# Single Swaps in a Nanobody Against a HicA Family Toxin

The target is a type II toxin-antitoxin system HicA family toxin from Pleosporales.

Target sequence, numbered sequentially: MKVNKRSYGTLRAMFPNTPEERRKEVDWDVFVAALGEAGFAARSGGGSMVSFKERAGTGTIIFHKPHPTPKIDPIMLQSMGKRMNKWFRWHRGVFAVVEKGDLD

Starting nanobody, also numbered sequentially: QVQLVETGGGLVQAGGSLRLSCAASGSVSSIYRMGWFRQAPGKEREFVATIRWSTDDTYYADSVKGRFTISRDNGKNMVYLQMHSLKPEDTAIYYCAARSYAGGARAEYFKYWGQGTQVTVSS

Structure prediction before any mutation:
């Protein structure tokens, strides 16, 4: 899946391979945008629950928005990655950066 | 290593029906979703319908909702597209496709493709 550079950085940090990726903290809104670009639309589920739905299906996963600060720490982000792998077969290799003139 | 083969295309009058079949073989356990796409002459390949291999979860393009039904028979490794109320605008080459992970309905997300079968709807 081709995504913009910010979304790519977020999605790769869910499946980290470098020390920088393993320590990455992500704002909730940045995470919501990244999942949206990767085909999962967010909807409030009440309280801190946010439902993420597959745009091309009915597959759904719930993540809790962090409180009081809406930042996802690295351990939480990696846990979210494991859940996306288990239910939706996501892994590090499914993402690429969208680039102008990328024809190959 | 998934191979896909479409059958069932042909010529049909407007308002008619056809059933397309797609046979999957090889590493079929790797399939997350099967889908149908179509391409009319001079147009880009467009999404038609998709079904999750394990759960019968379906999704349709707005242009075919209520007229087309995607289904599967995992015992035979088959996916079907039942088309009713066909219109001249449905004329295209229909492709079966498969993917190994969740995401949007874009053709670039599907790794495995069949050869296509022609559907022609005359007025």
């Amino acid at each position: 899946m081709k995504v913009n550079k910010r979304s790519y950085g977020t999605l790769r940090a869910m499946f980290p391979n470098t020390p920088e990726e393993r320590r990455k903290e992500v704002d909730w809104d940045v995470f919501v945008a990244a999942l949206g670009e990767a085909g999962f639309a967010a909807r409030s589920g009440g309280g801190s629950m946010v439902s993420f739905k597959e745009r091309a299906g009915t597959g759904t996963i719930i993540f809790h928005k962090p409180h009081p600060t809406p930042k996802i720490d690295p351990i939480m982000l990696q846990s979210m990655g494991k859940r996306m792998n288990k239910w939706f077969r996501w892994h590090r290799g499914v993402f690429a950066v969208v680039e102008k003139g990328d024809l190959d | 290593q998934v191979q896909l083969v479409e059958t069932g295309g042909g010529l049909v009058q407007a308002g008619g029906s056809l059933r397309l079949s797609c046979a999957a073989s090889g590493s079929v356990s790797s399939i997350y979703r099967m889908g149908w796409f179509r391409q009319a002459p001079g147009k880009e390949r467009e999404f038609v319908a998709t079904i999750r291999w394990s759960t019968d979860d379906t999704y349709y393009a707005d242009s075919v909702k209520g007229r087309f039904t995607i289904s599967r028979d995992n015992g035979k490794n088959m996916v079907y597209l039942q088309m009713h109320s066909l219109k001249p605008e449905d004329t295209a080459i229909y492709y079966c496709a498969a993917r190994s992970y969740a995401g949007g309905a874009r053709a670039e997300y599907f790794k495995y493709w069949g050869q296509g079968t022609q559907v022609t709807v005359s007025s």

Every structure and every effect described here is computed, and none has been confirmed by experiment.

## 1. T50L

The first mutant replaces Thr50, in CDR2 of the nanobody, with leucine. It is predicted to bind worse than the parent sequence, which at this point is the starting nanobody. In the parent model, Thr50 makes only a light contact with Ala56 of the target, and Leu50 does no more. The swap trades a small polar side chain for a larger, greasy one, yet the extra bulk gains no new contact. The contacts therefore do not explain the loss. The parent sequence stays unchanged.

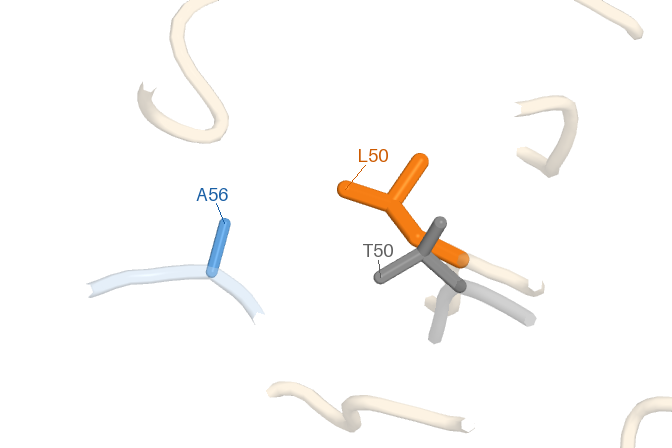
Close-up of T50L beside target residue Ala56, with the old side chain in gray, the new one in orange and the target in blue. Dashes in these pictures mark polar contacts in a single prediction; the description keeps to bonds found in a majority of the models.

## 2. R52S

Arg52 also lies in CDR2, and here it becomes serine. The mutant is predicted to bind worse. In the parent sequence, the Arg52 side chain hydrogen-bonds to the backbone of the target's Trp87. Ser52 has no lasting contact with the target at all. Elsewhere, the salt bridge between the nanobody's Arg33 and the target's Glu54 also disappears from the model. A likely reason for the weaker prediction is size: serine is much shorter than arginine and probably cannot replace its reach to Trp87. The change at Arg33 may add to the cost, and this mutant cannot separate the two. Arg52 is kept.

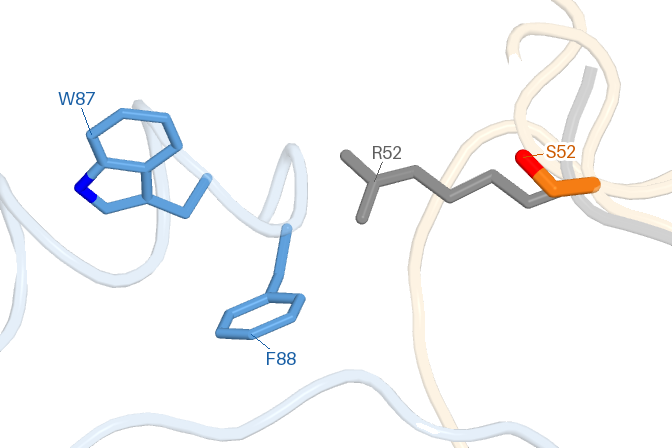
Close-up of R52S with target residues Trp87 and Phe88.

## 3. F110Y

This swap gives Phe110, in CDR3, a hydroxyl group by turning it into tyrosine. It is predicted to be harmless, with binding about equal to that of the parent sequence. Neither Phe110 nor Tyr110 has a lasting contact with the target. The two side chains are also close relatives, both aromatic and similar in size, so a neutral result is unsurprising. A position like this one offers little direct leverage on the interface. The swap is not carried forward.

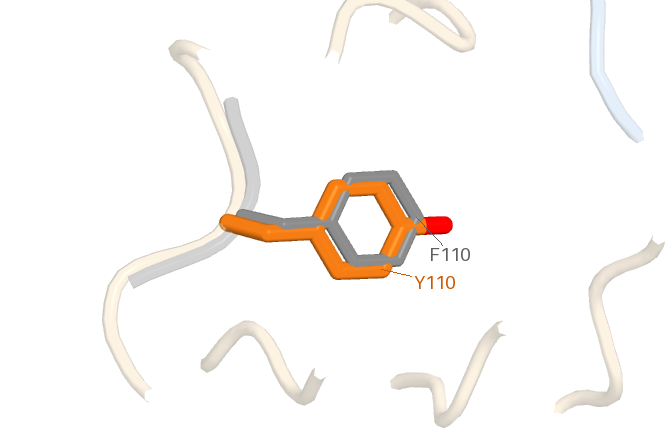
Close-up of F110Y, where no target residue is close enough to be drawn.

## 4. Y32W

In CDR1, Tyr32 becomes tryptophan, exchanging one aromatic side chain for a larger one. The mutant is predicted to bind worse. Tyr32 does two jobs in the parent sequence: it hydrogen-bonds to the target's Glu54, and it lies against Phe88 and Arg89. Trp32 keeps the second job but loses the first. The model offers some compensation, since the nanobody's Arg99 now forms a salt bridge with Glu54 and the backbone of Gly103 hydrogen-bonds to the same residue. These gains do not rescue the prediction. The lost polar contact is a plausible reason, because tryptophan keeps the aromatic surface but lacks tyrosine's hydroxyl. Tyr32 remains in the parent sequence.

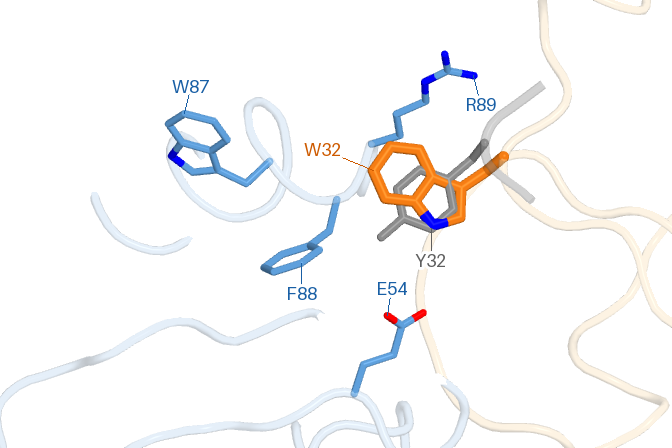
Close-up of Y32W with target residues Glu54, Trp87, Phe88 and Arg89.

## 5. S100D

Ser100, in CDR3, is replaced by aspartate, which brings a negative charge to a spot near the target's positively charged Arg89. The swap is predicted to be harmless, but not helpful. Ser100 only grazes Arg89, and Asp100 does the same. Opposite charges might be expected to attract here, yet the model shows no salt bridge. Placing a charge in the right neighborhood is evidently not the same as making a contact. The parent sequence keeps its serine.

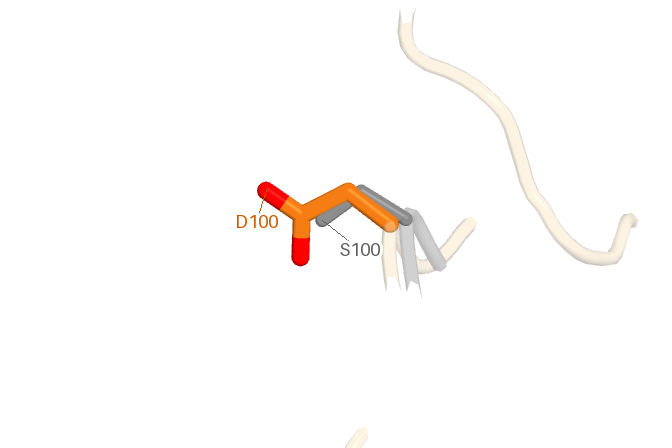
Close-up of S100D, where no target residue is close enough to be drawn.

## 6. S30R

Here Ser30, in CDR1, becomes arginine, a much larger and positively charged residue. The mutant is predicted to bind about as well as the parent sequence. The contact at this position is a hydrogen bond from the nanobody's backbone to the target's Arg89, and it is present both before and after the swap. Because the backbone makes this bond, the side chain can apparently change a great deal without disturbing it. Arginine adds no contact of its own, and its charge matches that of Arg89, so there is no obvious attraction to exploit. Ser30 stays.

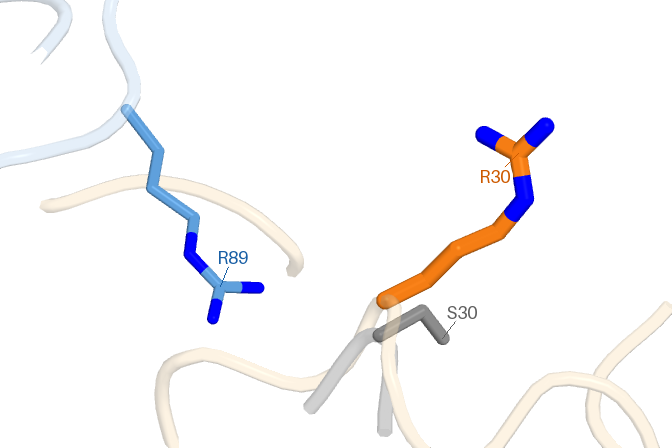
Close-up of S30R with target residue Arg89.

## 7. Y101L

Tyr101, in CDR3, is changed to leucine, which is still hydrophobic but no longer aromatic. This mutant is predicted to bind far worse. In the parent sequence, Tyr101 rests against three target residues: Met1, Arg89 and Val94. With Leu101, the model does not settle on a reliable placement for the nanobody, so its contacts cannot be compared with the old ones. One reasonable inference is that greasiness alone is not enough here, and that the broad aromatic ring of tyrosine matters. The parent sequence keeps Tyr101.

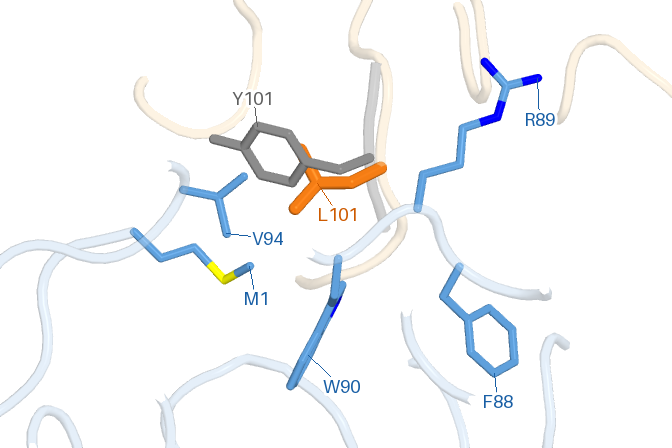
Close-up of Y101L with target residues Met1, Phe88, Arg89, Trp90 and Val94.

## 8. Y101Q

The same position now receives glutamine, a polar side chain without a ring. The mutant is predicted to bind worse, though the drop is smaller than with leucine. Gln101 still lies against the target's Arg89 and Val94 and adds Trp90, but it gives up Met1. The number of neighbors is thus unchanged while the prediction weakens, which suggests that the kind of surface matters as well as the number of residues touched. Glutamine lacks the aromatic face that tyrosine offers to hydrophobic neighbors such as Met1 and Val94. Tyr101 is retained.

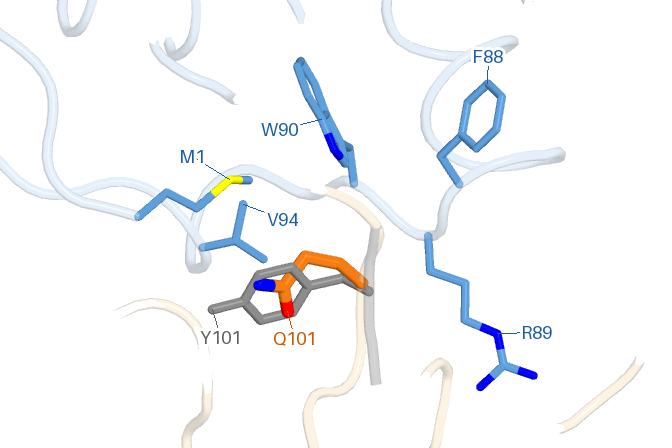
Close-up of Y101Q with target residues Met1, Phe88, Arg89, Trp90 and Val94.

## 9. Y59W

Tyr59, in CDR2, becomes tryptophan. The swap is predicted to be harmless. Tyr59 lies against Arg55 and Ala56 in one of the target's loops, whereas Trp59 lies against Ala56 and Gly57. The contact shifts along the loop without being lost. Both side chains are large and aromatic, which probably explains why either one serves at this position. With no predicted gain, the parent sequence is left as it was.

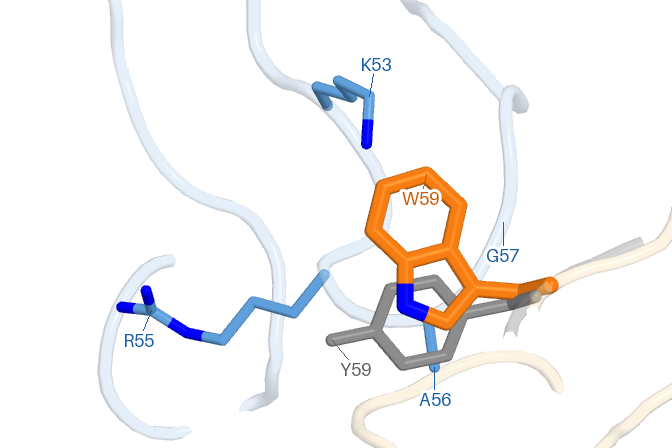
Close-up of Y59W with target residues Lys53, Arg55, Ala56 and Gly57.

## 10. R33I

In CDR1, Arg33 is replaced by isoleucine, which removes a positive charge. The mutant is predicted to bind far worse. Arg33 forms a salt bridge with the target's Glu54, while Ile33 merely grazes Glu54 and Ala56. The surroundings change too. The nanobody's Asp57 moves away from Glu54, a residue of like charge, but it also loses its contact with Gly57 and its hydrogen bond to the backbone of Thr58. In return, the Thr50 side chain hydrogen-bonds to the backbone of Ala56, and the backbone of Gly103 hydrogen-bonds to Glu54. An uncharged side chain cannot replace the salt bridge, but with so much moving at once, the contacts do not show which loss matters most. Arg33 is kept.

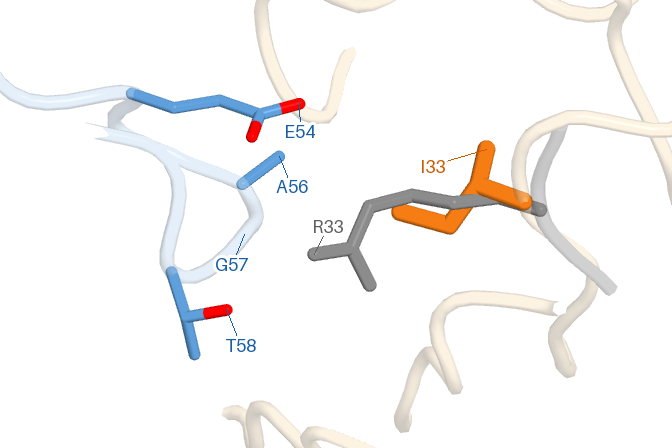
Close-up of R33I with target residues Glu54, Ala56, Gly57 and Thr58.

## 11. R33L

Leucine now takes the place of Arg33. It has the same atoms as isoleucine, branched differently. The swap is predicted to be harmless, with binding about equal to that of the parent sequence. This is surprising, because Leu33 has no lasting contact with the target and the salt bridge to Glu54 is gone. Asp57 suffers the same losses as in the isoleucine mutant, and the backbone of Gly103 again gains its hydrogen bond to Glu54. Losing the salt bridge therefore cannot by itself account for the isoleucine result, and the contacts do not explain why the two differ so much. The parent sequence still carries arginine.

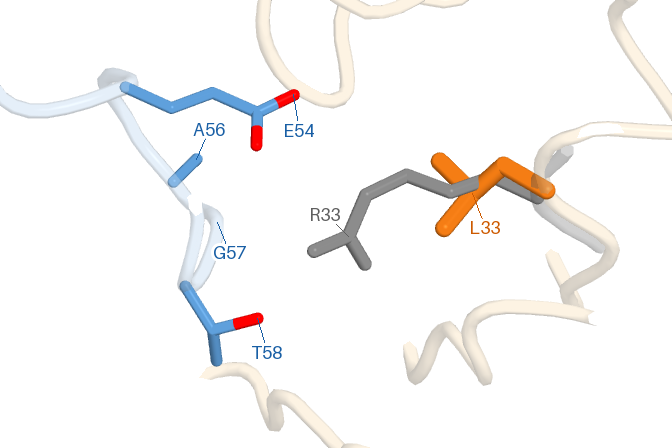
Close-up of R33L with target residues Glu54, Ala56, Gly57 and Thr58.

## 12. R33W

A third swap at this position installs tryptophan. The mutant is predicted to bind worse. Trp33 makes more of its own contacts than either aliphatic residue: it hydrogen-bonds to Glu54 and lies against Glu54 and Gly57. Tyr32 also gains a hydrogen bond to the backbone of Trp87, and the backbone of Gly103 gains one to Glu54. Against this, the salt bridge is lost, and Asp57 again gives up its contact with Gly57 and its bond to the backbone of Thr58. The contacts give no clear reason for the result, since leucine touches less and is predicted to do better. Arg33 stays in place.

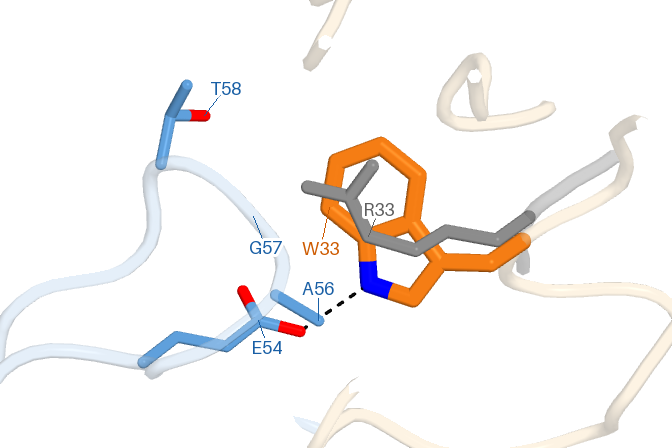
Close-up of R33W with target residues Glu54, Ala56, Gly57 and Thr58.

## 13. A105V

Ala105, in CDR3, becomes valine, a slightly larger hydrophobic residue. The swap is predicted to be helpful, and the mutant becomes the new parent sequence. The visible change at the interface is small: Ala105 makes a light contact with the target's Ala56, and so does Val105. A little more hydrophobic surface beside an alanine is chemically sensible, but the contact itself looks the same before and after. The source of the predicted gain therefore remains open. From here on, the parent sequence carries A105V.

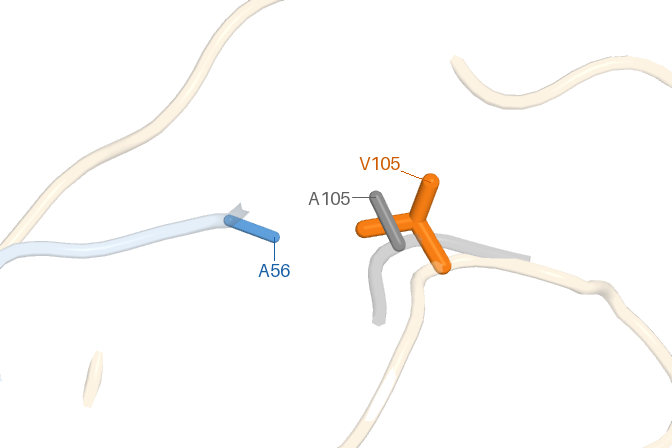
Close-up of A105V with target residue Ala56.

## 14. Y101P

Tyr101 is tested again, this time as proline in the new parent sequence. The mutant is predicted to bind far worse. Tyr101 still lies against Met1, Arg89 and Val94 in the parent, but with Pro101 the model again finds no placement it can rely on. Proline is smaller than tyrosine, has no aromatic ring and stiffens the backbone, and any of these could contribute. The parent sequence keeps both Tyr101 and Val105.

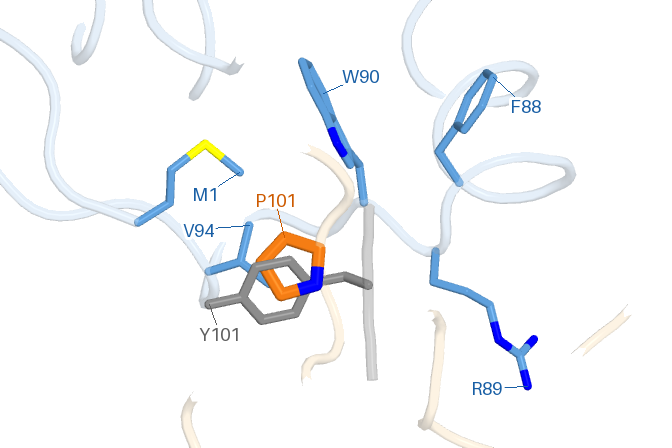
Close-up of Y101P with target residues Met1, Phe88, Arg89, Trp90 and Val94.

## 15. Y101Q

Glutamine returns at position 101, now alongside Val105. The mutant is predicted to bind far worse, a larger drop than the same swap gave in the starting nanobody. Gln101 lies against Arg89 and Val94 but loses Met1, and this time it does not pick up Trp90. The loss of aromatic surface is again a fitting reason. The missing Trp90 contact may relate to the larger drop, though that is only a suggestion. Tyr101 survives once more.

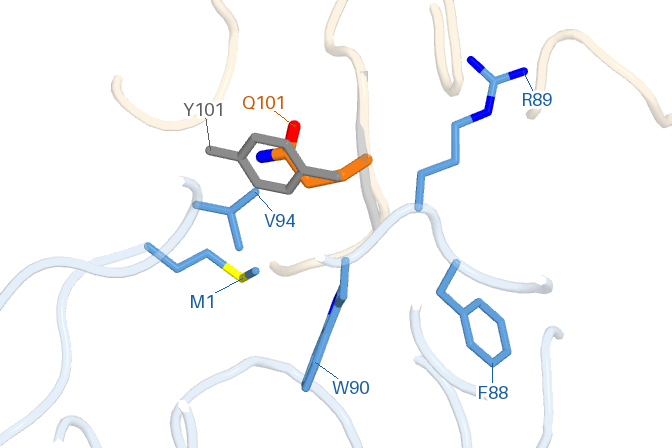
Close-up of Y101Q in the parent carrying A105V, with target residues Met1, Phe88, Arg89, Trp90 and Val94.

## 16. S30G

Ser30 in CDR1 is reduced to glycine, which has no side chain beyond a hydrogen. The swap is predicted to be harmless. The backbone hydrogen bond to the target's Arg89 persists, just as it does when arginine occupies this position. Removing the side chain and enlarging it thus lead to the same result, which supports the idea that the backbone does the work here. The parent sequence keeps serine.

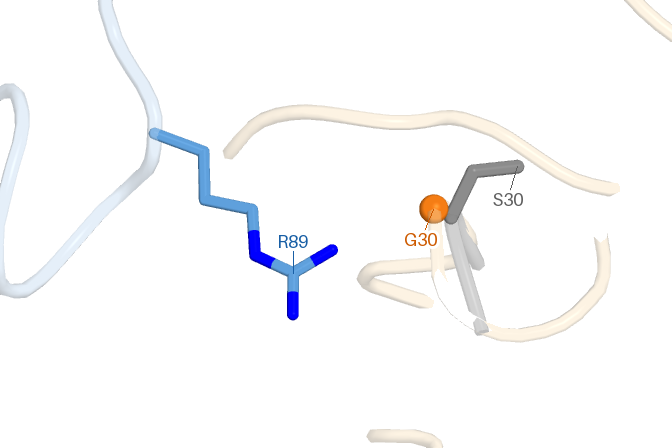
Close-up of S30G with target residue Arg89.

## 17. R99I

Arg99, in CDR3, gives way to isoleucine, so a long, charged side chain becomes a compact hydrophobic one. The mutant is predicted to bind far better, and it becomes the parent sequence. Arg99 only brushes against the target's Met1, and Ile99 has no lasting contact with the target at all. The gain therefore cannot be credited to a new contact at this position, and the contacts do not explain it. What they do show is that little was given up, since the arginine had no firm partner in the parent model.

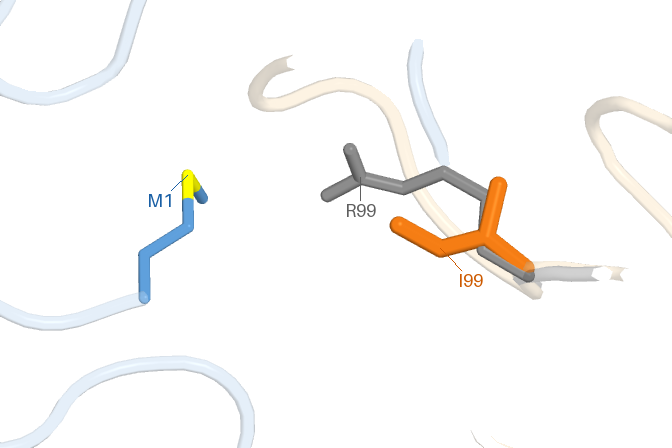
Close-up of R99I with target residue Met1.

## The best design

The best design overall is the last mutant, which carries A105V and R99I. It is predicted to bind far better than the starting nanobody, with most of that gain arriving with R99I. Its main contacts are those of the start, with small additions: the backbone of Ser29 also hydrogen-bonds to Arg89, and Arg33 adds a hydrogen bond to the backbone of Ala56.

Final nanobody sequence: QVQLVETGGGLVQAGGSLRLSCAASGSVSSIYRMGWFRQAPGKEREFVATIRWSTDDTYYADSVKGRFTISRDNGKNMVYLQMHSLKPEDTAIYYCAAISYAGGVRAEYFKYWGQGTQVTVSS

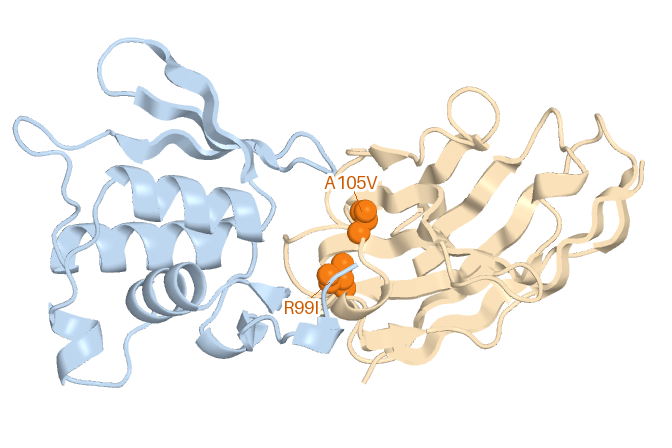
The whole final complex, with the target in pale blue, the binder in pale orange and the side chains that differ from the start as orange spheres.

## What this target wants from a binder

The predictions favor a tyrosine at position 101, set against the target's Met1, Arg89 and Val94. Leucine, glutamine and proline all weaken the prediction, so a side chain without an aromatic ring is best avoided there. Position 59 also holds an aromatic residue, but tyrosine and tryptophan are predicted to serve equally well. At position 32 the ring alone seems insufficient, and tyrosine, which also bonds to Glu54, is preferred to tryptophan.

Arginine is favored at position 52, where it reaches the backbone of Trp87, although the serine swap also disturbed Arg33. Arg33 itself is a sound choice opposite the acidic Glu54, but not a strict requirement: leucine is predicted to be tolerated, tryptophan to be harmful and isoleucine to be very harmful. At position 30 the backbone makes the contact, so the side chain is free to vary.

The two helpful swaps, A105V and R99I, both place a hydrophobic residue in CDR3, yet neither shows a new contact that would explain its effect. They do not make a general rule, since T50L also adds a hydrophobic residue and is predicted to be harmful. The safer lesson is to protect the residues with clear partners, and to test changes at positions whose contacts are weak.